# Substitutions in a nanobody against ubiquitin-related modifier 1

The target is the ubiquitin-related modifier 1 homolog from Cucujiformia.

Target sequence: MKVNCEYGGGCDLLFGTKQETYELPSSSTAWTVGELLLWLAEKHLKTTQENFLQGDSVRPGILVMINEMDWELLDTTNYVLKENDTVIFFSTLHGG

Starting nanobody, numbered sequentially rather than by an antibody scheme: EVQLVESGGGTVQPGGSLRLSCEVSGTIRRILIDGWDRQAPGKQRELVATIDSRGGTNYADSVKGRFAISRDKDKNTVYLEMNNLKPEDTAVYYCDVLVRSAVTNDVGMSWGQGTQVTVSS

Structure prediction before any mutation:
């Protein structure tokens, strides 16, 4: 399964790139965004996980968009990824 | 470059209404999210409302049912209609936008200078 990830606002420094298309490992079950977060942190993060994760979600101040929609209007970490979904991670300095 | 111009702030009595406007211009391929944040004296800046590129809206719990965010795509302008205003709504309100740049194709966020809203009896 292919997913497109884009990074900005400092997340690009955490991952060492502004964008990358990943081929997610095959699974007997569908991939959720929550599973993607853990996989990204394990396989692609260039810094400590605390700079990206808090618990089972992203660190406060990181905006997540899925296909140009705010993930808060979707099922956040429980959103089921689809082929060629685009996920944007943008760290805001004005965090909420 | 992205420019945001806020207007519509002012002083009103409790229970009153205001409409904030934010006109967005610049080298923009696509606007991903428009939004409003606010900051009261001595408090942290907080999210008020957002509207995404597909029209989906999200509101802070403290303003649900009283505030409405909307967008006029023809004018490239986002609005915040504020009804039943309370003294705790007193703050500087900032328009913000996450955009895809027409030049770099990167995403970036911009904020306006802010507009003061004061609710006093």
């Amino acid at each position: 399964m292919k997913v497109n990830c884009e990074y900005g606002g400092g997340c690009d420094l955490l991952f060492g790139t502004k964008q990358e298309t990943y081929e997610l490992p095959s699974s007997s079950t569908a991939w959720t965004v929550g599973e993607l977060l853990l996989w990204l942190a394990e396989k692609h993060l260039k810094t400590t996980q605390e700079n990206f994760l808090q618990g089972d979600s992203v660190r406060p101040g990181i905006l997540v968009m899925i296909n140009e929609m705010d993930w808060e209007l979707l099922d956040t970490t429980n959103y089921v990824l689809k082929e060629n979904d685009t996920v944007i991670f943008f760290s805001t300095l004005h965090g909420g | 470059e992205v420019q945001l111009v806020e207007s519509g702030g002012g002083t009103v009595q409790p229970g009153g209404s205001l409409r904030l406007s934010c006109e967005v211009s610049g080298t923009i391929r696509r606007i991903l999210i428009d939004g409003w944040d606010r900051q009261a004296p001595g408090k942290q800046r907080e999210l008020v409302a957002t509207i995404d590129s597909r029209g989906g809206t999200n509101y802070a719990d403290s303003v649900k049912g009283r505030f409405a965010i909307s967008r006029d795509k023809d004018k490239n302008t986002v609005y915040l209609e504020m009804n039943n205003l309370k003294p705790e709504d007193t703050a500087v309100y900032y328009c913000d936008v996450l955009v895809r740049s027409a030049v770099t194709n990167d995403v970036g966020m911009s904020w306006g200078q802010g507009t003061q809203v004061t609710v006093s009896s």

Nothing here was tested at the bench, so all structures and changes in binding are computed predictions.

## 1. S53E

S53E, in the nanobody's CDR2, is expected to hurt binding. It replaces a small hydroxyl side chain with a longer, negatively charged one. Neither the starting design nor the mutant settles into a reliable pose, so no contact explains the drop. The starting design remains the incumbent, the best so far.

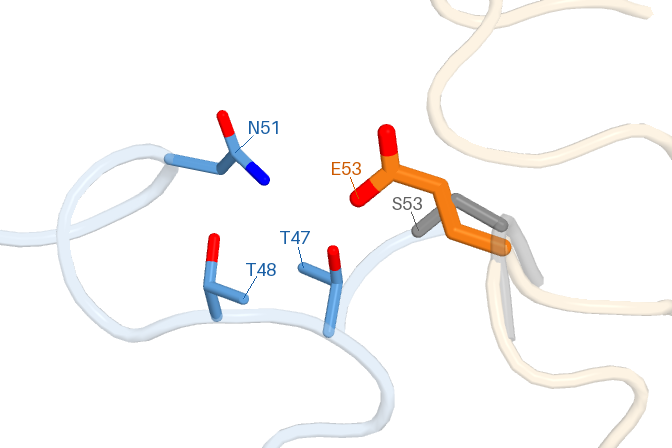
S53E near target T47, T48 and N51, with the old binder laid onto the new pose (old side chain gray, new one orange, target residues blue). Each close-up shows one of several predicted models, with close polar atoms joined by dashes; a bond that most other predictions lack is treated as absent in the text.

## 2. N105G

With N105G in CDR3, predicted binding is essentially unchanged. Glycine removes an amide and frees the backbone, but the nanobody's placement stays uncertain. The substitution is not kept.

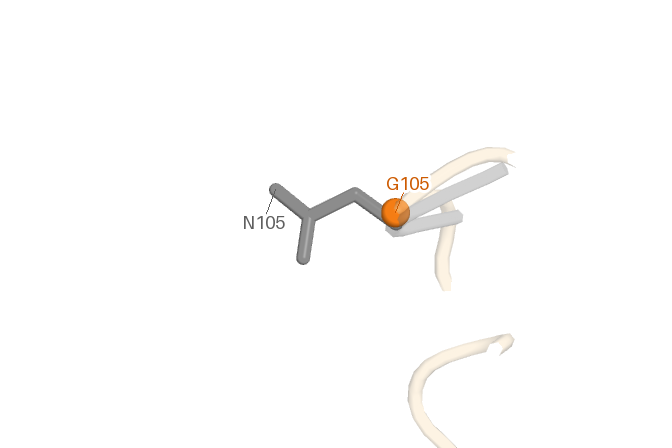
N105G, with no target residue close enough to draw.

## 3. G56A and L98N

Combining G56A in CDR2 with L98N in CDR3 is predicted to weaken binding. One stiffens a loop position, and the other makes a hydrophobic side chain polar. With no trustworthy pose, their effects cannot be told apart, and both are discarded.

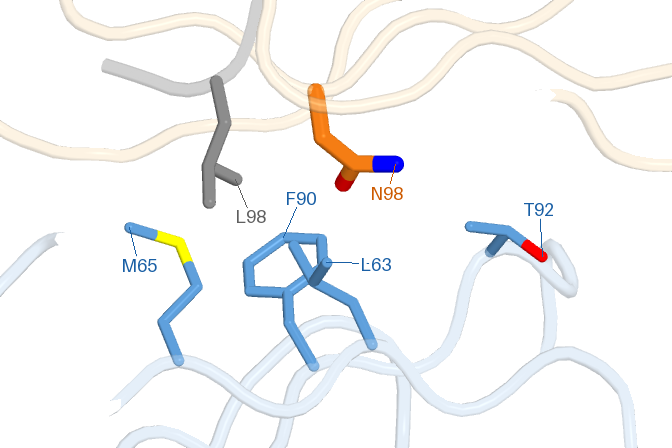
L98N with target L63, M65, F90 and T92.

## 4. L98N and V107A

The modelled interaction gets weaker when L98N is paired with V107A, also in CDR3. Both remove hydrophobic surface, and the pose is still unresolved. L98N is shared with the previous mutant, which makes it a suspect, though it is not tested alone. The incumbent stands.

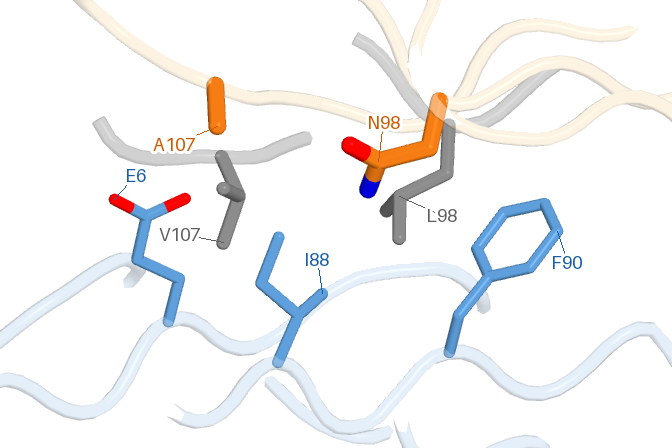
V107A and L98N with target E6, I88 and F90, the old binder laid onto the new pose.

## 5. V107P

V107P is predicted to strengthen binding. A credible pose now emerges, with the new proline resting against F90 on a target strand. Proline offers a nonpolar ring to this aromatic side chain and restricts the backbone, which may hold CDR3 in a suitable shape. This mutant becomes the incumbent.

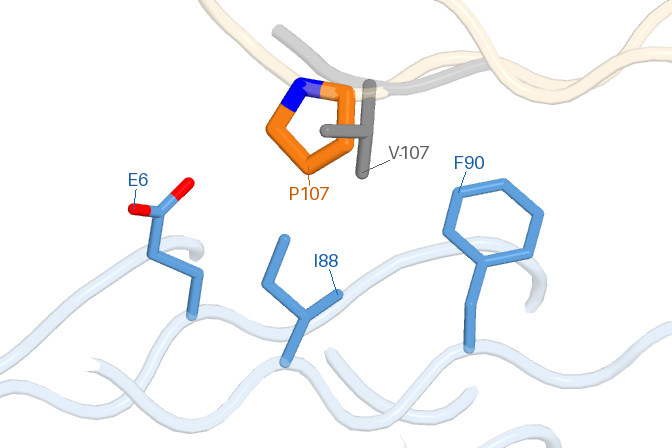
V107P with target E6, I88 and F90.

## 6. R100K

R100K in CDR3 is predicted to be highly damaging. The incumbent's arginine forms salt bridges with target E6 and E68, whereas the mutant has no dependable pose. Lysine keeps the charge, so the site probably also needs arginine's reach or its broad, hydrogen-bonding guanidinium group. R100 stays.

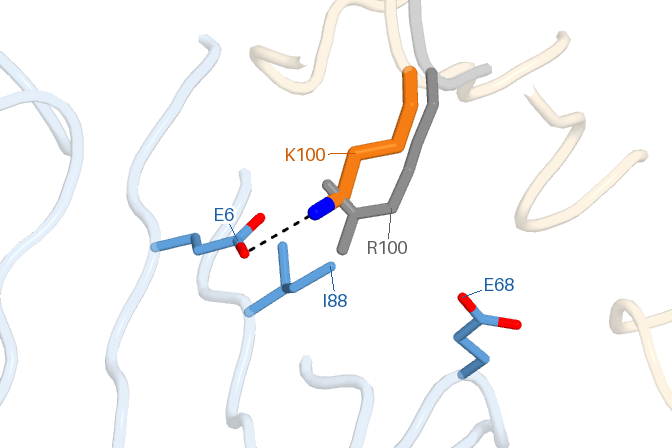
R100K with target E6, E68 and I88.

## 7. L32F and G56A

Predicted binding is sharply reduced by L32F in CDR1 together with G56A. In the incumbent, L32 lies against target M65 and E68, while G56 grazes target L73. The mutant loses its defined placement. Either enlargement could crowd the interface, and neither is carried forward.

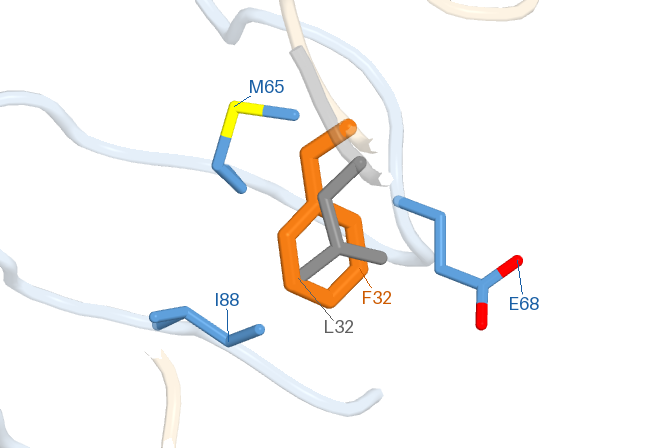
L32F with target M65, E68 and I88.

## 8. D52E

D52E in CDR2 is expected to hurt. The aspartate sits against target M69 and hydrogen-bonds to the backbone of target D70, but with glutamate the pose becomes uncertain. Since the charge is the same, the extra methylene probably spoils the geometry of that bond. D52 is retained.

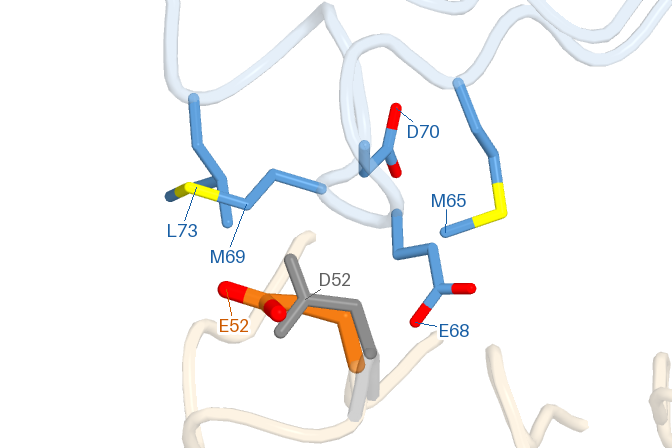
D52E with target M65, E68, M69, D70 and L73.

## 9. R100L

The modelled interaction gets much weaker with R100L. Leucine cannot form the arginine's salt bridges to target E6 and E68, and no convincing pose remains. Taken with R100K, this suggests that neither charge alone nor nonpolar bulk can stand in for arginine, which the incumbent keeps.

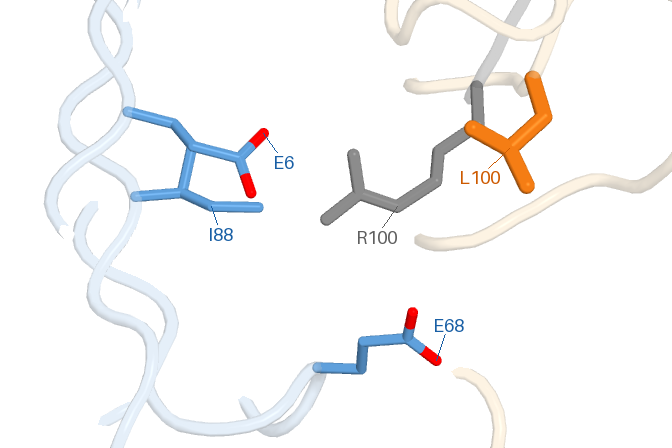
R100L with target E6, E68 and I88, the mutant laid onto the earlier design's pose.

## 10. G56L, T57S and G108P

G56L and T57S in CDR2, with G108P in CDR3, are predicted to weaken binding greatly. Before the change, G56 and T57 only brush target L73, and G108 only brushes target F90. Afterwards the complex is poorly defined. Replacing the glycines may distort the loops, but no single cause is isolated. All three are dropped.

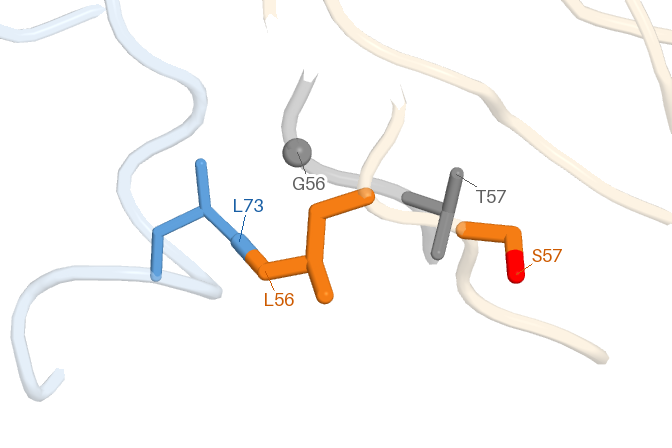
G56L and T57S with target L73.

## 11. S53A and G108S

Predicted binding is improved by S53A together with G108S. The nanobody's S53 hydrogen-bonds to the backbone of target E68, whereas alanine only skims that residue. S108 touches target F90 as lightly as the glycine did. These contacts do not explain the gain, though they suggest that the hydrogen bond is dispensable. Both substitutions join V107P in the new incumbent.

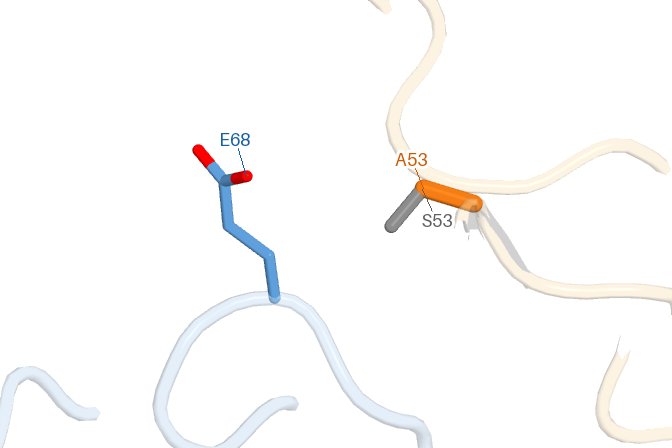
S53A with target E68.

## 12. L98R, D106S and P107E

The CDR3 combination L98R, D106S and P107E is expected to hurt severely. In the incumbent, L98 leans on target F90, P107 covers target I88 and F90, and D106 forms a salt bridge with target K18. The mutant cannot be placed reliably. Putting charges on a hydrophobic patch is a plausible cause, as is removing the salt bridge. None of the three is kept.

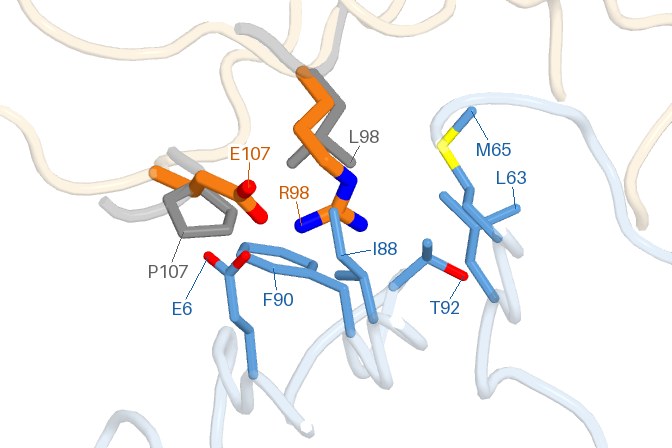
L98R and P107E with target E6, L63, M65, I88, F90 and T92, the mutant laid onto the earlier design's pose.

## 13. G56R

On its own, G56R is predicted to be very damaging. The glycine makes only glancing contact with target L73, yet arginine leaves the pose in doubt. Mutants with alanine or leucine here also fared poorly, so CDR2 may need glycine's small size or backbone freedom. G56 stays.

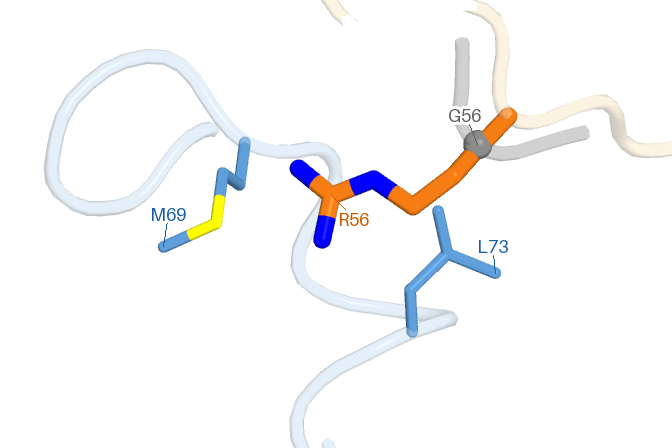
G56R with target M69 and L73.

## 14. R30S, I33L and N58R

R30S and I33L in CDR1, with N58R in CDR2, are predicted to strengthen binding substantially. R58 keeps the asparagine's contact with target E72 and adds a salt bridge to target D70, a good match for this acidic stretch. The other two positions give up contacts. S30 loses the arginine's packing and salt bridge with target E68, and L33 touches target M65 where isoleucine also reached L63 and D70.

The surrounding interface adjusts. The nanobody's R54 gains a salt bridge to target E68 as R100 loses its own, and D52 now lies against target D70. The contact from L32 to target M65 disappears, as does a hydrogen bond from T50 to target D70. N58R is a tempting explanation, but the credit belongs to the set, and all three pass into the new incumbent.

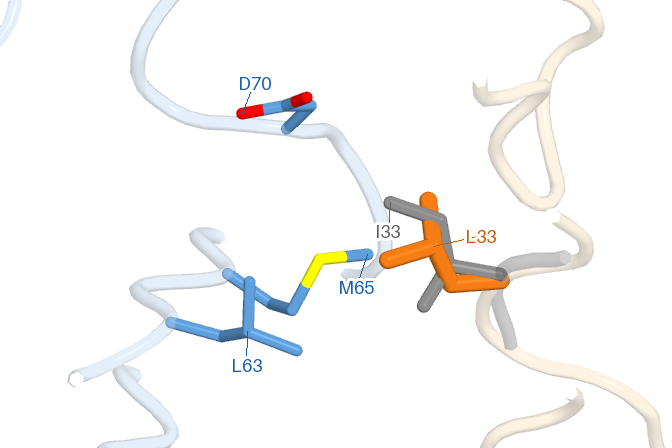
I33L with target L63, M65 and D70.

## 15. L32Y, D52R and R58I

Predicted binding falls steeply with L32Y, D52R and R58I, and the pose is no longer reliable. Tyrosine enlarges the residue beside target E68. D52R replaces the aspartate that fits against target M69 and D70 and bonds to the latter's backbone. R58I removes the charge paired with target D70, next to E72. Any of these could be responsible, and the incumbent is unchanged.

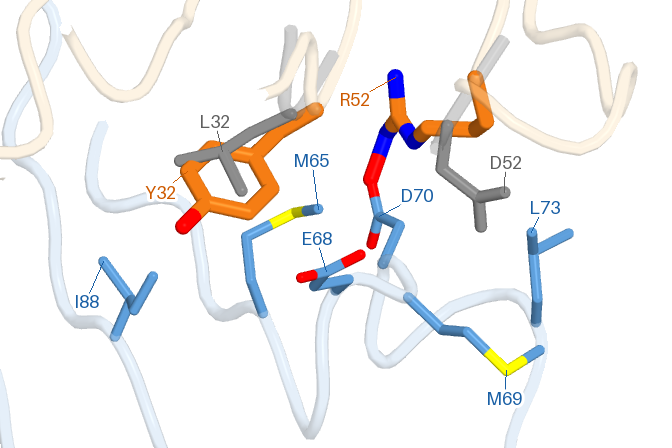
D52R and L32Y with target M65, E68, M69, D70, L73 and I88.

## 16. R100N

R100N is expected to hurt binding badly. The short, neutral asparagine hardly reaches target E6, where arginine makes a salt bridge. New contacts from the nanobody's L32, R58 and D106, to target I88, L73 and K18 respectively, do not compensate. As with lysine and leucine, the likely problem is the loss of a long, charged guanidinium side chain. R100 is retained.

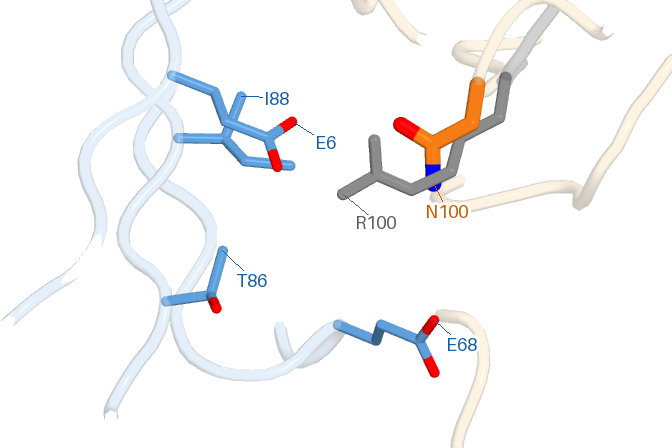
R100N with target E6, E68, T86 and I88.

## 17. T50S, G56Y and L98A

With T50S, G56Y and L98A, the modelled interaction gets far weaker. Where glycine just grazed target L73, Y56 spreads over target D70, E72 and L73. S50 loses the threonine's faint contact with target D70, and A98 still meets target F90, though with a smaller side chain.

Elsewhere, the nanobody's L32 reaches target F90, R58 forms a salt bridge with target E72, and L33 shifts from target M65 to L63. D52 leaves target M69, and R54 loses its salt bridge to target E68. The tyrosine may be pushing CDR2 out of place, although its effect is not isolated. New contacts do not guarantee a better fit, and this mutant is set aside.

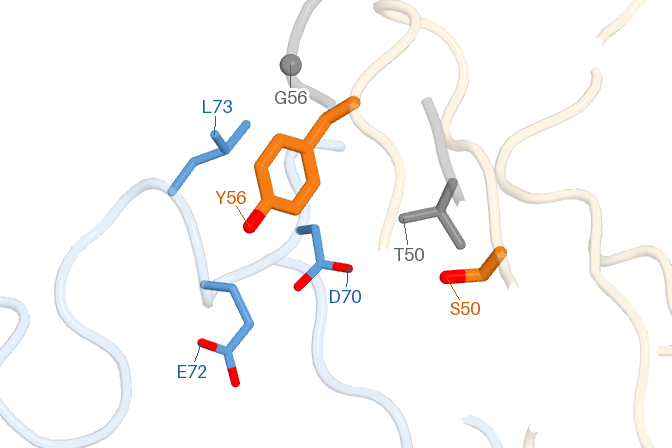
G56Y and T50S with target D70, E72 and L73.

## 18. V99F

V99F in CDR3 is predicted to be advantageous. Neither valine nor phenylalanine makes lasting contact with the target, so the effect is probably indirect, perhaps through support for the loop. The nanobody's L32 gains contact with target I88, and framework residue R45 now lies against target H94 and hydrogen-bonds to it. This mutant becomes the incumbent.

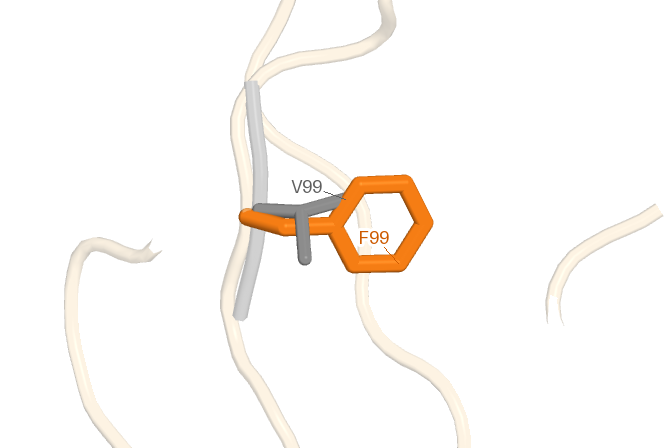
V99F, with no target residue close enough to draw.

## 19. L33Y and D34A

L33Y and D34A in CDR1 are predicted to be tolerated, with little change either way. Y33 keeps the leucine's contact with target M65 and extends to target L63, but the nanobody's L32 loses target I88, so the changes may cancel. Position 34 has no stable target contact as either residue. The incumbent is kept.

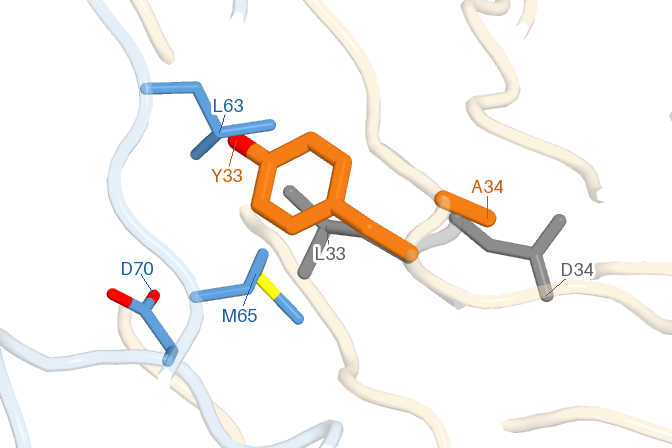
L33Y and D34A with target L63, M65 and D70.

## The resulting design

The best design overall is mutant 18, carrying R30S, I33L, S53A, N58R, V99F, V107P and G108S. It has a confidently modelled interface, and its predicted binding is far better than that of the starting nanobody.

Final sequence: EVQLVESGGGTVQPGGSLRLSCEVSGTIRSILLDGWDRQAPGKQRELVATIDARGGTRYADSVKGRFAISRDKDKNTVYLEMNNLKPEDTAVYYCDVLFRSAVTNDPSMSWGQGTQVTVSS

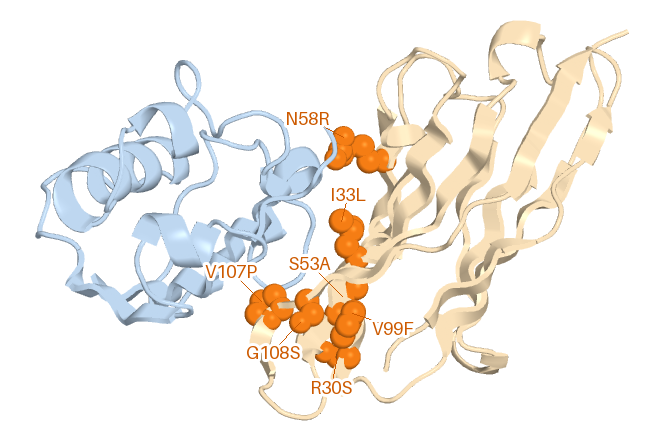
The whole final complex, with the target pale blue, the binder pale orange and side chains that differ from the start as orange spheres.

## What this target wants from a binder

The predictions favor nonpolar side chains over the target's strand residues L63, M65, I88 and F90. The nanobody's L98, P107 and M109 gather around F90, with P107 and L32 covering I88, M109 reaching L63 and T92, and L33 meeting M65. Tyrosine also appears acceptable at position 33, at least alongside D34A. Framework residues R45 and W111 meet target H94, and the aromatic F99 seems to help indirectly.

At the target's acidic residues, the predictions favor precisely placed arginines: R100 pairs with E6, and R58 pairs with D70 while touching E72. The target's E68–D70 loop also suits a short aspartate at nanobody position 52, bonded to the backbone of D70, with A53 against E68 and R54 against M69.

The clearest changes to avoid are replacing R100, even with lysine, lengthening D52, and putting arginine at position 56, where every mutant that gives up glycine fares worse. Glutamate at position 53 is disfavored in the starting design. Aromatics at position 32, replacements for L98 and a charge at position 107 also look unfavorable, though that evidence comes only from combined substitutions.